# Mutating an antibody Fv against a Brocadia ATPase

The binder, an antibody Fv, covered a helical stretch of an ATPase from Brocadia, along with neighboring strand and loop residues. Nothing here was measured; every structure and outcome was a computed prediction.

Target sequence: MRGKKAIGFEVKAATVWKKEYSGVLNQRFREKLLQKCFGIYLGDTRLKDHEVHVLPLKEFMRDIALGKILNIA

Starting design: VH: EVQLVESGGGLVKPGGSLRLSCAASGFSLNYYLMHWVRQAPGKGLEWVSSIFPAINVTYYADSVKGRFTISRDNSGNSLFLQMNSLRVEDTAVYYCARQYAGLVPPPPGTPPFNWGQGTLVTVSS VL: QSVLTQTPSASGTPGQRVTISCSGSRSTIGDGYVYWFQQFPGAAPQLLIYRNNERASGVPARFSGSKSDTSASLAISGLRSEDEAHYYCAAFDVDTYLHVFGGGTKVTVL

Modelled complex:
């Protein structure tokens, strides 16, 4: 496990990912507090907003159950 | 070293309640897919419930849905199973299990699926 | 389709090859990953195989896993008396997000 850095998550009950949803995670990544950042939402498309990997909820859960989540970053 | 230690099993009457605990050490359970799996005497393994890392989404087998609740306490690094409206067919050894979720790199040599020792629940008049 | 079907028993003599089957569906074995667990009497299960065919650390090379279409197999080559145990397949259903175990196969060494 990497040292003191955490993994950041932002979860939204929305079908469209807005840039303001990523703000805190991108800031904490720039401050070197996070090693990976995920945004989880109810839309259908994988996105990337600067350092935030934005995933549909169902795809996130499938990737978790199959052990694949780190491979998408 | 990864350890999972279940507790809280015992004898309970039908209709009663029991809360199982699983103390985890050597890893943060919030980064793993966590399960309860049971085994009735002389029978096979039956998946009971799962809780997903980070997002607290939970799933249940149809046989326990509405009666059992899985939860976790990240500060205490513990997994729980609240069992209500217990039935004789719930009699089993209950195992806590950890499944690699891909959120952190696995330590070398650590199996991607780990089991506790189990705790016995007996539901009988 | 939350069912994995295993034959209830298999047997062989020392040195023989024993194959255990696990029948599922597209959403379990077809599109998902298969786990195999070994369980000795009175003990918790232990992981043998994950991701269809990858051996867990410390598992002897005589254990191998495979899958084809919606079925999976565990093979034990060079059967030994210590391989007498129950064996379970397991999978995650990618459509329902439920988990499932097969009914188990008791391997007897004659």
């Amino acid at each position: 496990m990497r040292g003191k850095k955490a993994i950041g998550f932002e979860v939204k009950a929305a079908t469209v990912w807005k840039k303001e949803y990523s703000g805190v995670l991108n800031q904490r990544f720039r401050e070197k507090l996070l090693q990976k950042c995920f945004g989880i939402y109810l839309g259908d498309t994988r996105l990337k907003d600067h350092e935030v990997h934005v995933l549909p909820l169902k795809e996130f859960m499938r990737d978790i159950a199959l052990g694949k989540i780190l491979n998408i970053a | 070293e990864v350890q999972l230690v279940e507790s809280g099993g015992g004898l309970v009457k039908p209709g009663g309640s029991l809360r199982l605990s699983c103390a985890a050490s050597g890893f943060s359970l919030n980064y793993y897919l966590m399960h309860w799996v049971r085994q009735a005497p002389g029978k096979g393994l039956e998946w009971v419930s799962s809780i997903f890392p980070a997002i607290n989404v939970t799933y249940y087998a149809d046989s326990v849905k509405g009666r059992f609740t899985i939860s976790r306490d990240n500060s205490g690094n513990s997994l729980f199973l609240q069992m209500n409206s217990l039935r004789v067919e719930d009699t089993a050894v209950y195992y806590c299990a950890r499944q690699y979720a891909g959120l952190v790199p696995p330590p070398p040599g650590t199996p991607p699926f780990n089991w506790g020792q189990g705790t016995l629940v007996t539901v009988s008049s | 389709q939350s069912v994995l079907t295993q034959t209830p028993s298999a047997s062989g003599t020392p040195g023989q090859r024993v194959t255990i089957s696990c029948s599922g569906s597209r959403s379990t074995i077809g599109d998902g990953y298969v786990y195999w667990f070994q369980q000795f009497p009175g003990a918790a299960p232990q992981l043998l195989i994950y991701r269809n065919n990858e051996r867990a650390s410390g598992v002897p090379a005589r254990f191998s896993g495979s899958k084809s279409d919606t079925s999976a197999s565990l093979a034990i080559s060079g059967l030994r008396s210590e391989d007498e145990a129950h064996y379970y397949c397991a999978a995650f259903d990618v459509d329902t997000y439920l988990h499932v175990f097969g009914g188990g196969t008791k391997v007897t060494v004659l």

H: and L: mark the binder's heavy and light chains, and residues without a prefix belong to the target. Numbering is sequential along each chain, not by an antibody scheme.

At the start, CDR-H2 lay against Phe9, Phe60, Met61 and Ile64, CDR-H3 hydrogen-bonded to the target backbone, and CDR-L3 reached Lys58 and Arg62. Each candidate was made from, and compared with, the current lead, meaning the best design so far.

## L:Y33S and L:Y97F

With L:Y33S and L:Y97F, predicted binding came out stronger than for the starting design. In CDR-L3, L:Phe97 still rested against Lys58, Met61 and Arg62 but lacked the tyrosine's hydrogen bonds, suggesting that these were dispensable. In CDR-L1, the smaller L:Ser33 gave up most of the contact with Leu66. Neither mutation could be credited alone, and both entered the current lead.

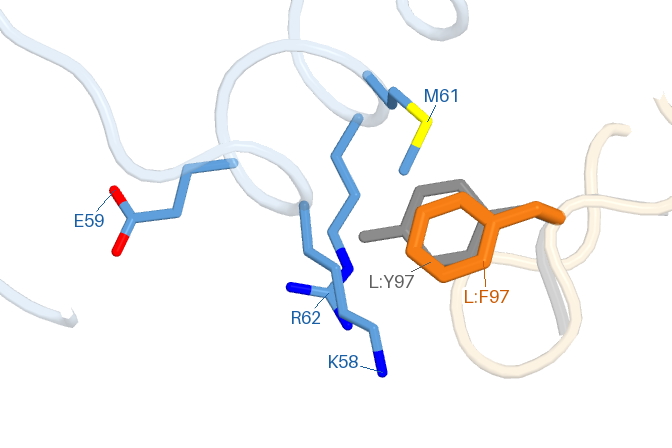
L:Y97F is shown near Lys58, Met61 and Arg62, with the old side chain gray, the new one orange and target residues blue. Throughout, dashed lines are the polar contacts of just the one model drawn; the description keeps to bonds found in a majority of the models.

## H:N56D and H:V104W

Modelled binding by the H:N56D and H:V104W variant trailed far behind that of the current lead. Neither H:Asn56 nor H:Asp56 made a lasting target contact. In CDR-H3, H:Val104 had grazed Ile7, whereas H:Trp104 hydrogen-bonded to the Gly67 backbone. Its neighbor H:Leu103 left Phe9 and Ile64, a loss that may have outweighed new packing by CDR-H2.

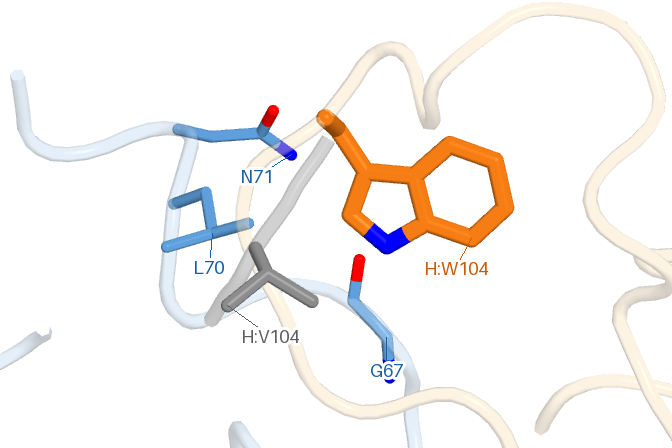
H:V104W is shown near Gly67, Leu70 and Asn71, with the old binder laid onto the new pose.

## H:V57L and H:V104W

Relative to the current lead, H:V57L with H:V104W seemed to disfavor complex formation in the model. In CDR-H2, the longer H:Leu57 reached Phe60 as well as Met61. H:Trp104 engaged Asn71, the pose shifted, and H:Leu103 again lost Phe9. The bulky tryptophan, common to both setbacks, was the likelier cause.

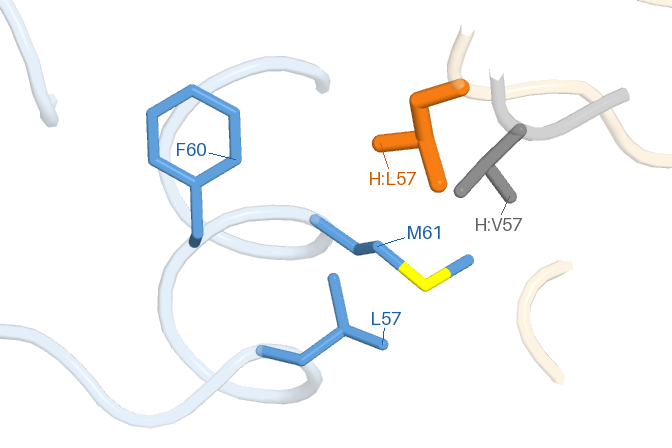
H:V57L is shown beside target Leu57, Phe60 and Met61.

## H:Y31L and H:Y59L

With H:Y31L and H:Y59L, predicted affinity stayed about where it was. In CDR-H1, removing H:Tyr31 cost packing against Ile7 and a hydrogen bond to its backbone. In CDR-H2, H:Leu59 settled onto Met61, which the tyrosine had only brushed. The two effects may have canceled, or both may have been small.

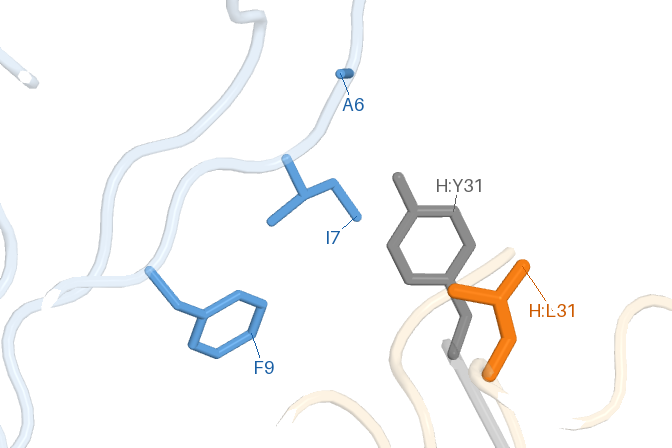
H:Y31L is shown beside Ala6, Ile7 and Phe9.

## H:L33E and H:F52Y

Within the binding region, H:L33E and H:F52Y were predicted to disfavor binding strongly. H:Leu33 of CDR-H1 had covered Ile64 and Ala65, and H:Phe52 of CDR-H2 had covered Met61 and Ile64. The candidate could not be placed reliably, leaving its contacts unknown. Burying a carboxylate against this nonpolar patch would plausibly have been costly.

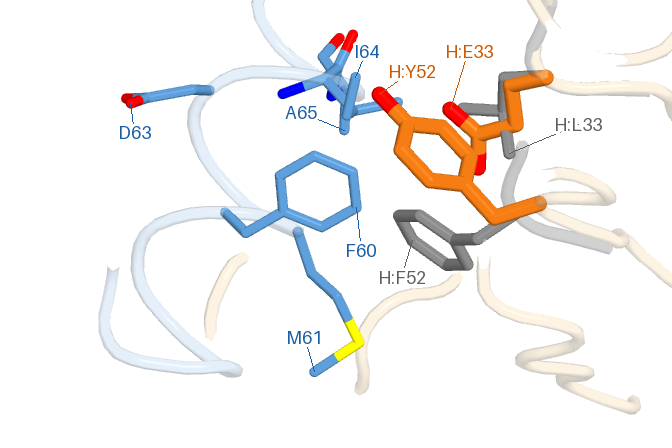
H:F52Y and H:L33E are overlaid on the earlier design's pose near Met61, Ile64 and Ala65.

## H:F52Y and H:V104S

With H:F52Y and H:V104S, computed binding came out about equal to the current lead's. H:Tyr52 preserved the ring's contacts with Met61 and Ile64, and H:Ser104 gave up only a glancing touch on Ile7. Tyrosine thus appeared tolerable, which pointed to H:L33E as the main problem in the previous candidate.

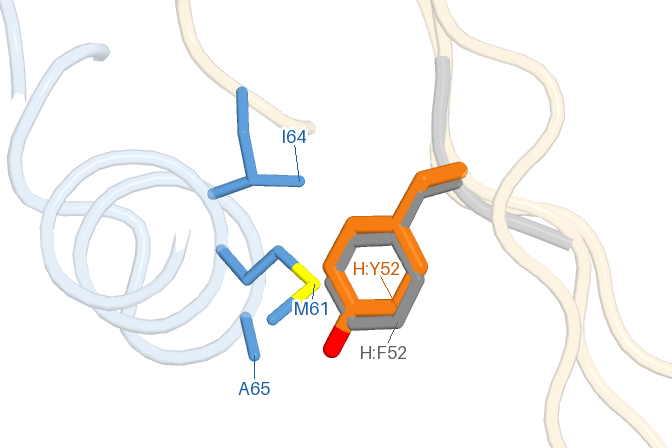
H:F52Y is shown beside Met61, Ile64 and Ala65.

## H:Y59W and L:F97Y

Predicted binding by the H:Y59W and L:F97Y variant resembled that of the current lead. The larger H:Trp59 made fuller contact with Met61, and L:Tyr97 regained its hydrogen bond to the Lys58 backbone, while L:Val94 lost its backbone bond to Arg62. Restoring the hydroxyl offered no evident advantage in this pairing.

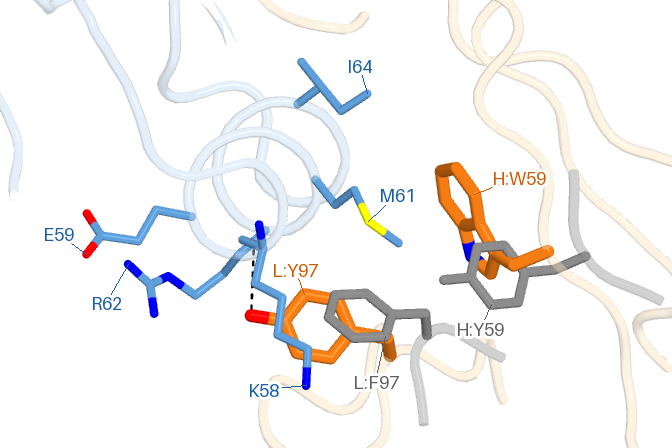
L:F97Y and H:Y59W are shown near Lys58, Met61 and Arg62.

## H:L33I and H:A101K

Relative to the current lead, H:L33I with H:A101K was predicted to disfavor complex formation severely. Both original residues had touched Ile64, and no trustworthy pose emerged for their replacements. A long, charged lysine may not have fitted where H:Ala101 of CDR-H3 sat, though isoleucine's different branching could also have mattered.

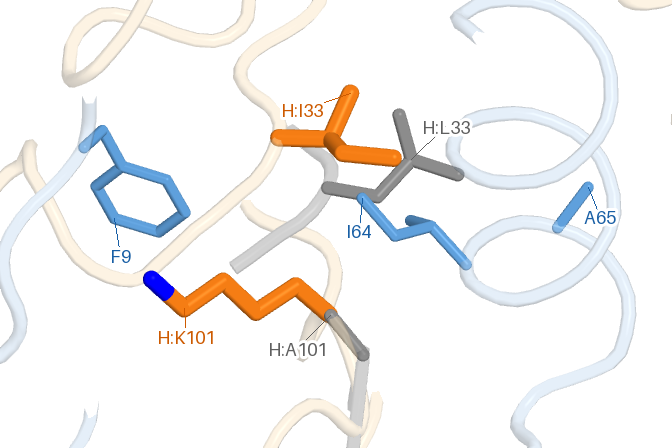
H:A101K and H:L33I are shown near Phe9, Ile64 and Ala65.

## H:L33F and H:F52Y

With H:L33F and H:F52Y, modelled affinity fell. H:Phe33 kept Ala65 but traded Ile64 for Met61, H:Tyr52 added Phe60, and L:Phe92 lost Arg62. Since H:F52Y had been tolerated in another pairing, the ring at H:33 was probably a poorer fit than leucine.

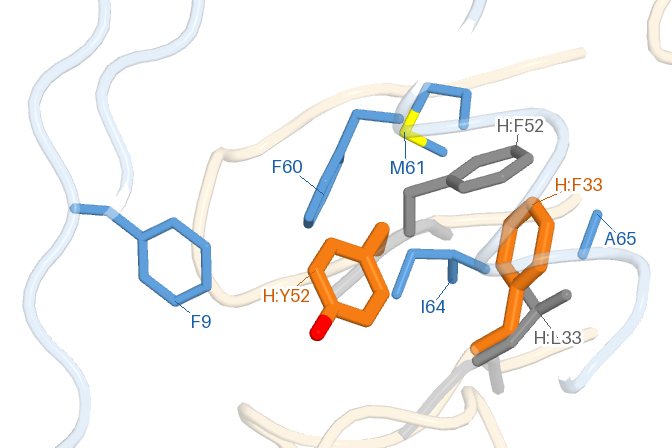
H:F52Y and H:L33F are shown near Phe60, Met61, Ile64 and Ala65.

## H:Y32D and H:V57L

Together, H:Y32D and H:V57L were predicted to favor binding. H:Leu57 kept the valine's contact with Met61 and extended to target Leu57, while H:Phe52 moved from Met61 to Phe9 and Phe60. Position H:32, in CDR-H1, had no stable contact before or after. Broader nonpolar packing was a plausible reason, though neither mutation was isolated. Both were carried forward.

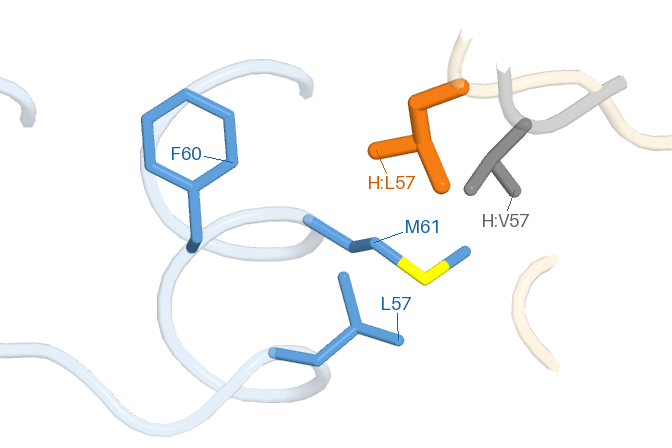
H:V57L is shown with target Leu57, Phe60 and Met61.

## L:V94T and L:H99T

With L:V94T and L:H99T in CDR-L3, predicted binding came out weaker than for the current lead. L:Thr94 lay against Arg62 but lacked the valine's backbone hydrogen bond to it and its packing on Leu66. L:Thr99 lost the histidine's faint contact with Ala65, and L:Phe97 left Arg62. A polar hydroxyl at L:94 may have suited Leu66 less well than a methyl group.

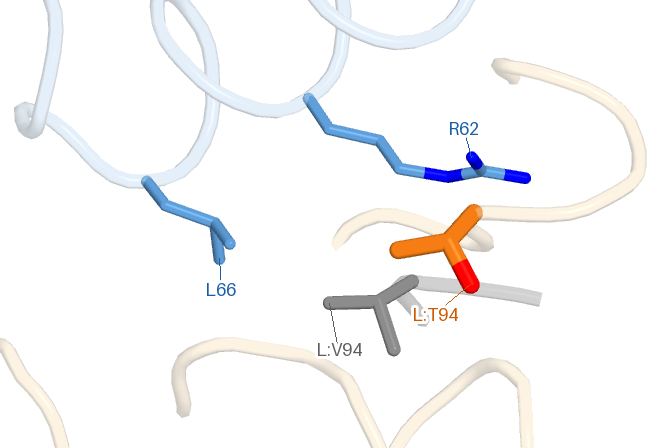
L:V94T is shown beside Arg62 and Leu66.

## H:F52M and H:L57A

Computed binding by the H:F52M and H:L57A variant trailed that of the current lead. H:Phe52 had spanned Phe9, Phe60 and Ile64, whereas H:Met52 met only Met61. H:Ala57 lost target Leu57 and scarcely reached Met61. Both positions covered less of the hydrophobic surface, which likely explained the decline.

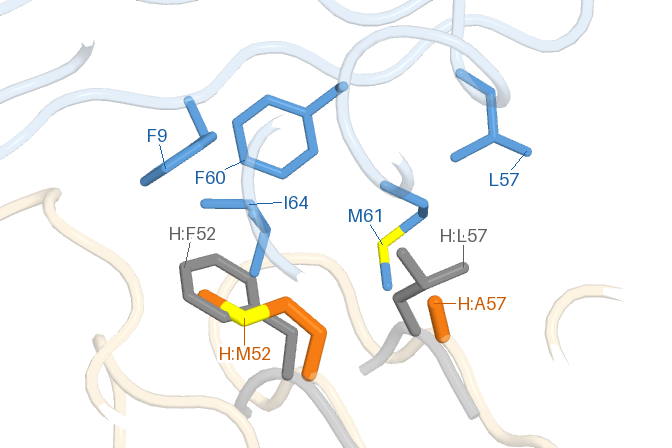
H:F52M and H:L57A are shown near target Phe9, Leu57, Phe60, Met61 and Ile64.

## H:V104F and H:P112R

Relative to the current lead, H:V104F with H:P112R seemed to leave modelled complex formation unaffected. H:Phe104 retained Ile7 and added Lys5, while H:112, also in CDR-H3, formed no persistent contact as either residue. Extra packing at H:104 apparently counted for little.

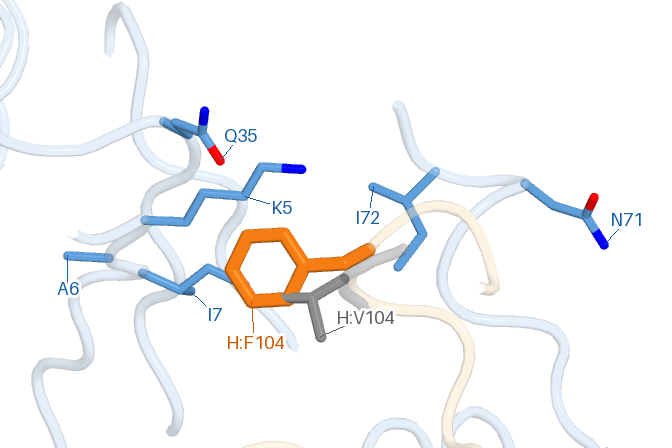
H:V104F is shown near Lys5, Ile7 and Asn71.

## H:S28T and H:Y100D

With H:S28T and H:Y100D, predicted affinity rose. Position H:28, in CDR-H1, made no consistent contact either way. In CDR-H3, H:Tyr100 had no stable contact in the current lead, and H:Asp100 merely skimmed Ile64 and Gly67. The contacts did not explain the gain. Both mutations were kept.

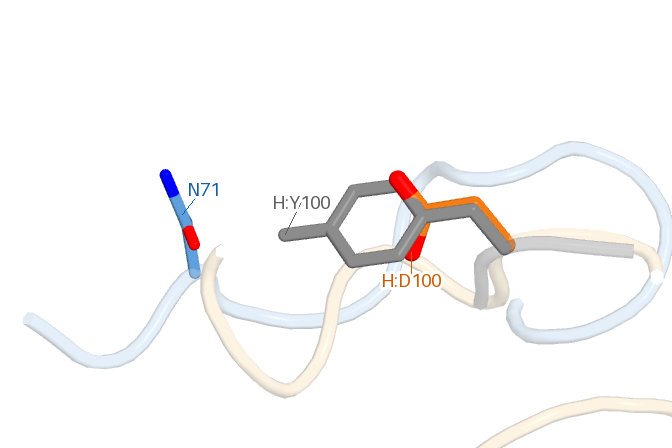
H:Y100D is shown with Asn71.

## H:I55T and L:G32V

At the interface, H:I55T and L:G32V were computed to disfavor binding heavily. H:Ile55 of CDR-H2 had bridged Phe9, Val11 and Phe60, but the smaller, polar threonine held only Phe60. H:Phe52 also slipped off Phe9 and Phe60. In CDR-L1, L:Val32 touched Leu66 more fully than glycine had. Disruption of the hydrophobic cluster seemed the likelier cause.

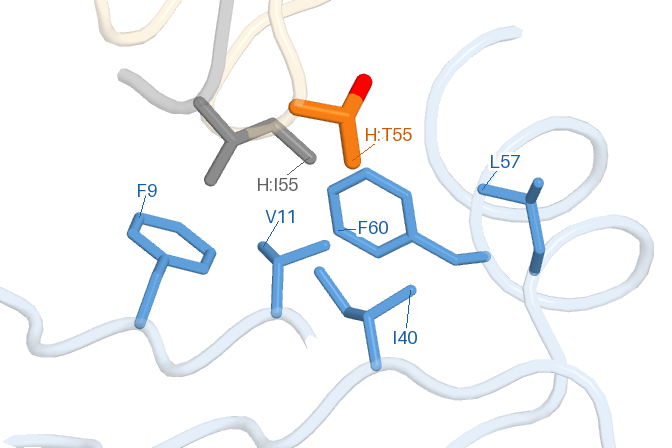
H:I55T is shown near Phe9, Val11 and Phe60.

## The final design

The best design combined L:Y33S, L:Y97F, H:Y32D, H:V57L, H:S28T and H:Y100D. It was predicted to bind far better than the starting design, with a confidently modelled interface.

Final design: VH: EVQLVESGGGLVKPGGSLRLSCAASGFTLNYDLMHWVRQAPGKGLEWVSSIFPAINLTYYADSVKGRFTISRDNSGNSLFLQMNSLRVEDTAVYYCARQDAGLVPPPPGTPPFNWGQGTLVTVSS VL: QSVLTQTPSASGTPGQRVTISCSGSRSTIGDGSVYWFQQFPGAAPQLLIYRNNERASGVPARFSGSKSDTSASLAISGLRSEDEAHYYCAAFDVDTFLHVFGGGTKVTVL

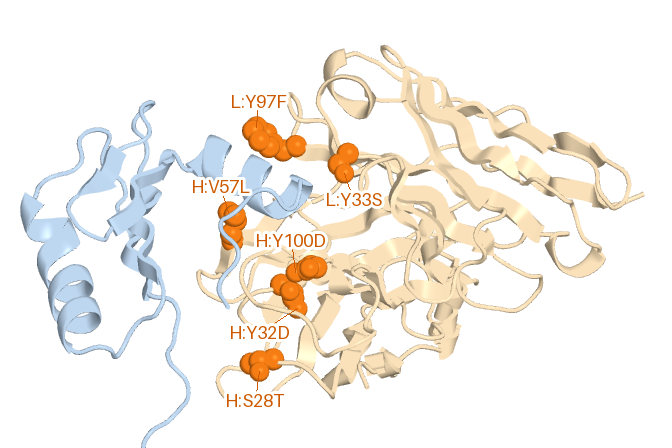
The final complex is shown with the target pale blue, the binder pale orange and side chains that differ from the start as orange spheres.

## What this target wanted from a binder

The predictions favored nonpolar coverage of the target's helix and adjacent strand. CDR-H2 supplied much of it, with an aromatic ring at H:52 against Phe9, Phe60 and Ile64, isoleucine at H:55 reaching Val11, and leucine at H:57 over target Leu57 and Met61. Beside Ile64 and Ala65, they favored keeping leucine at H:33 and a small alanine at H:101.

Around this center, H:Tyr31 and H:Leu103 covered Ile7, and H:Gln99 hydrogen-bonded to the Ala65 backbone. The nonpolar L:Phe92, L:Val94 and L:Phe97 lined the helix from Lys58 to Leu66, with no apparent need for a hydroxyl at L:97. Aspartates at H:32 and H:100, which had little or no target contact, accompanied predicted gains.

Because mutations came in pairs, preferences at single positions remained inferences. With that caveat, the predictions argued against charge at H:33 or H:101, extra bulk at H:33, tryptophan at H:104, threonine at H:55 or L:94, and trimming H:52 and H:57 together.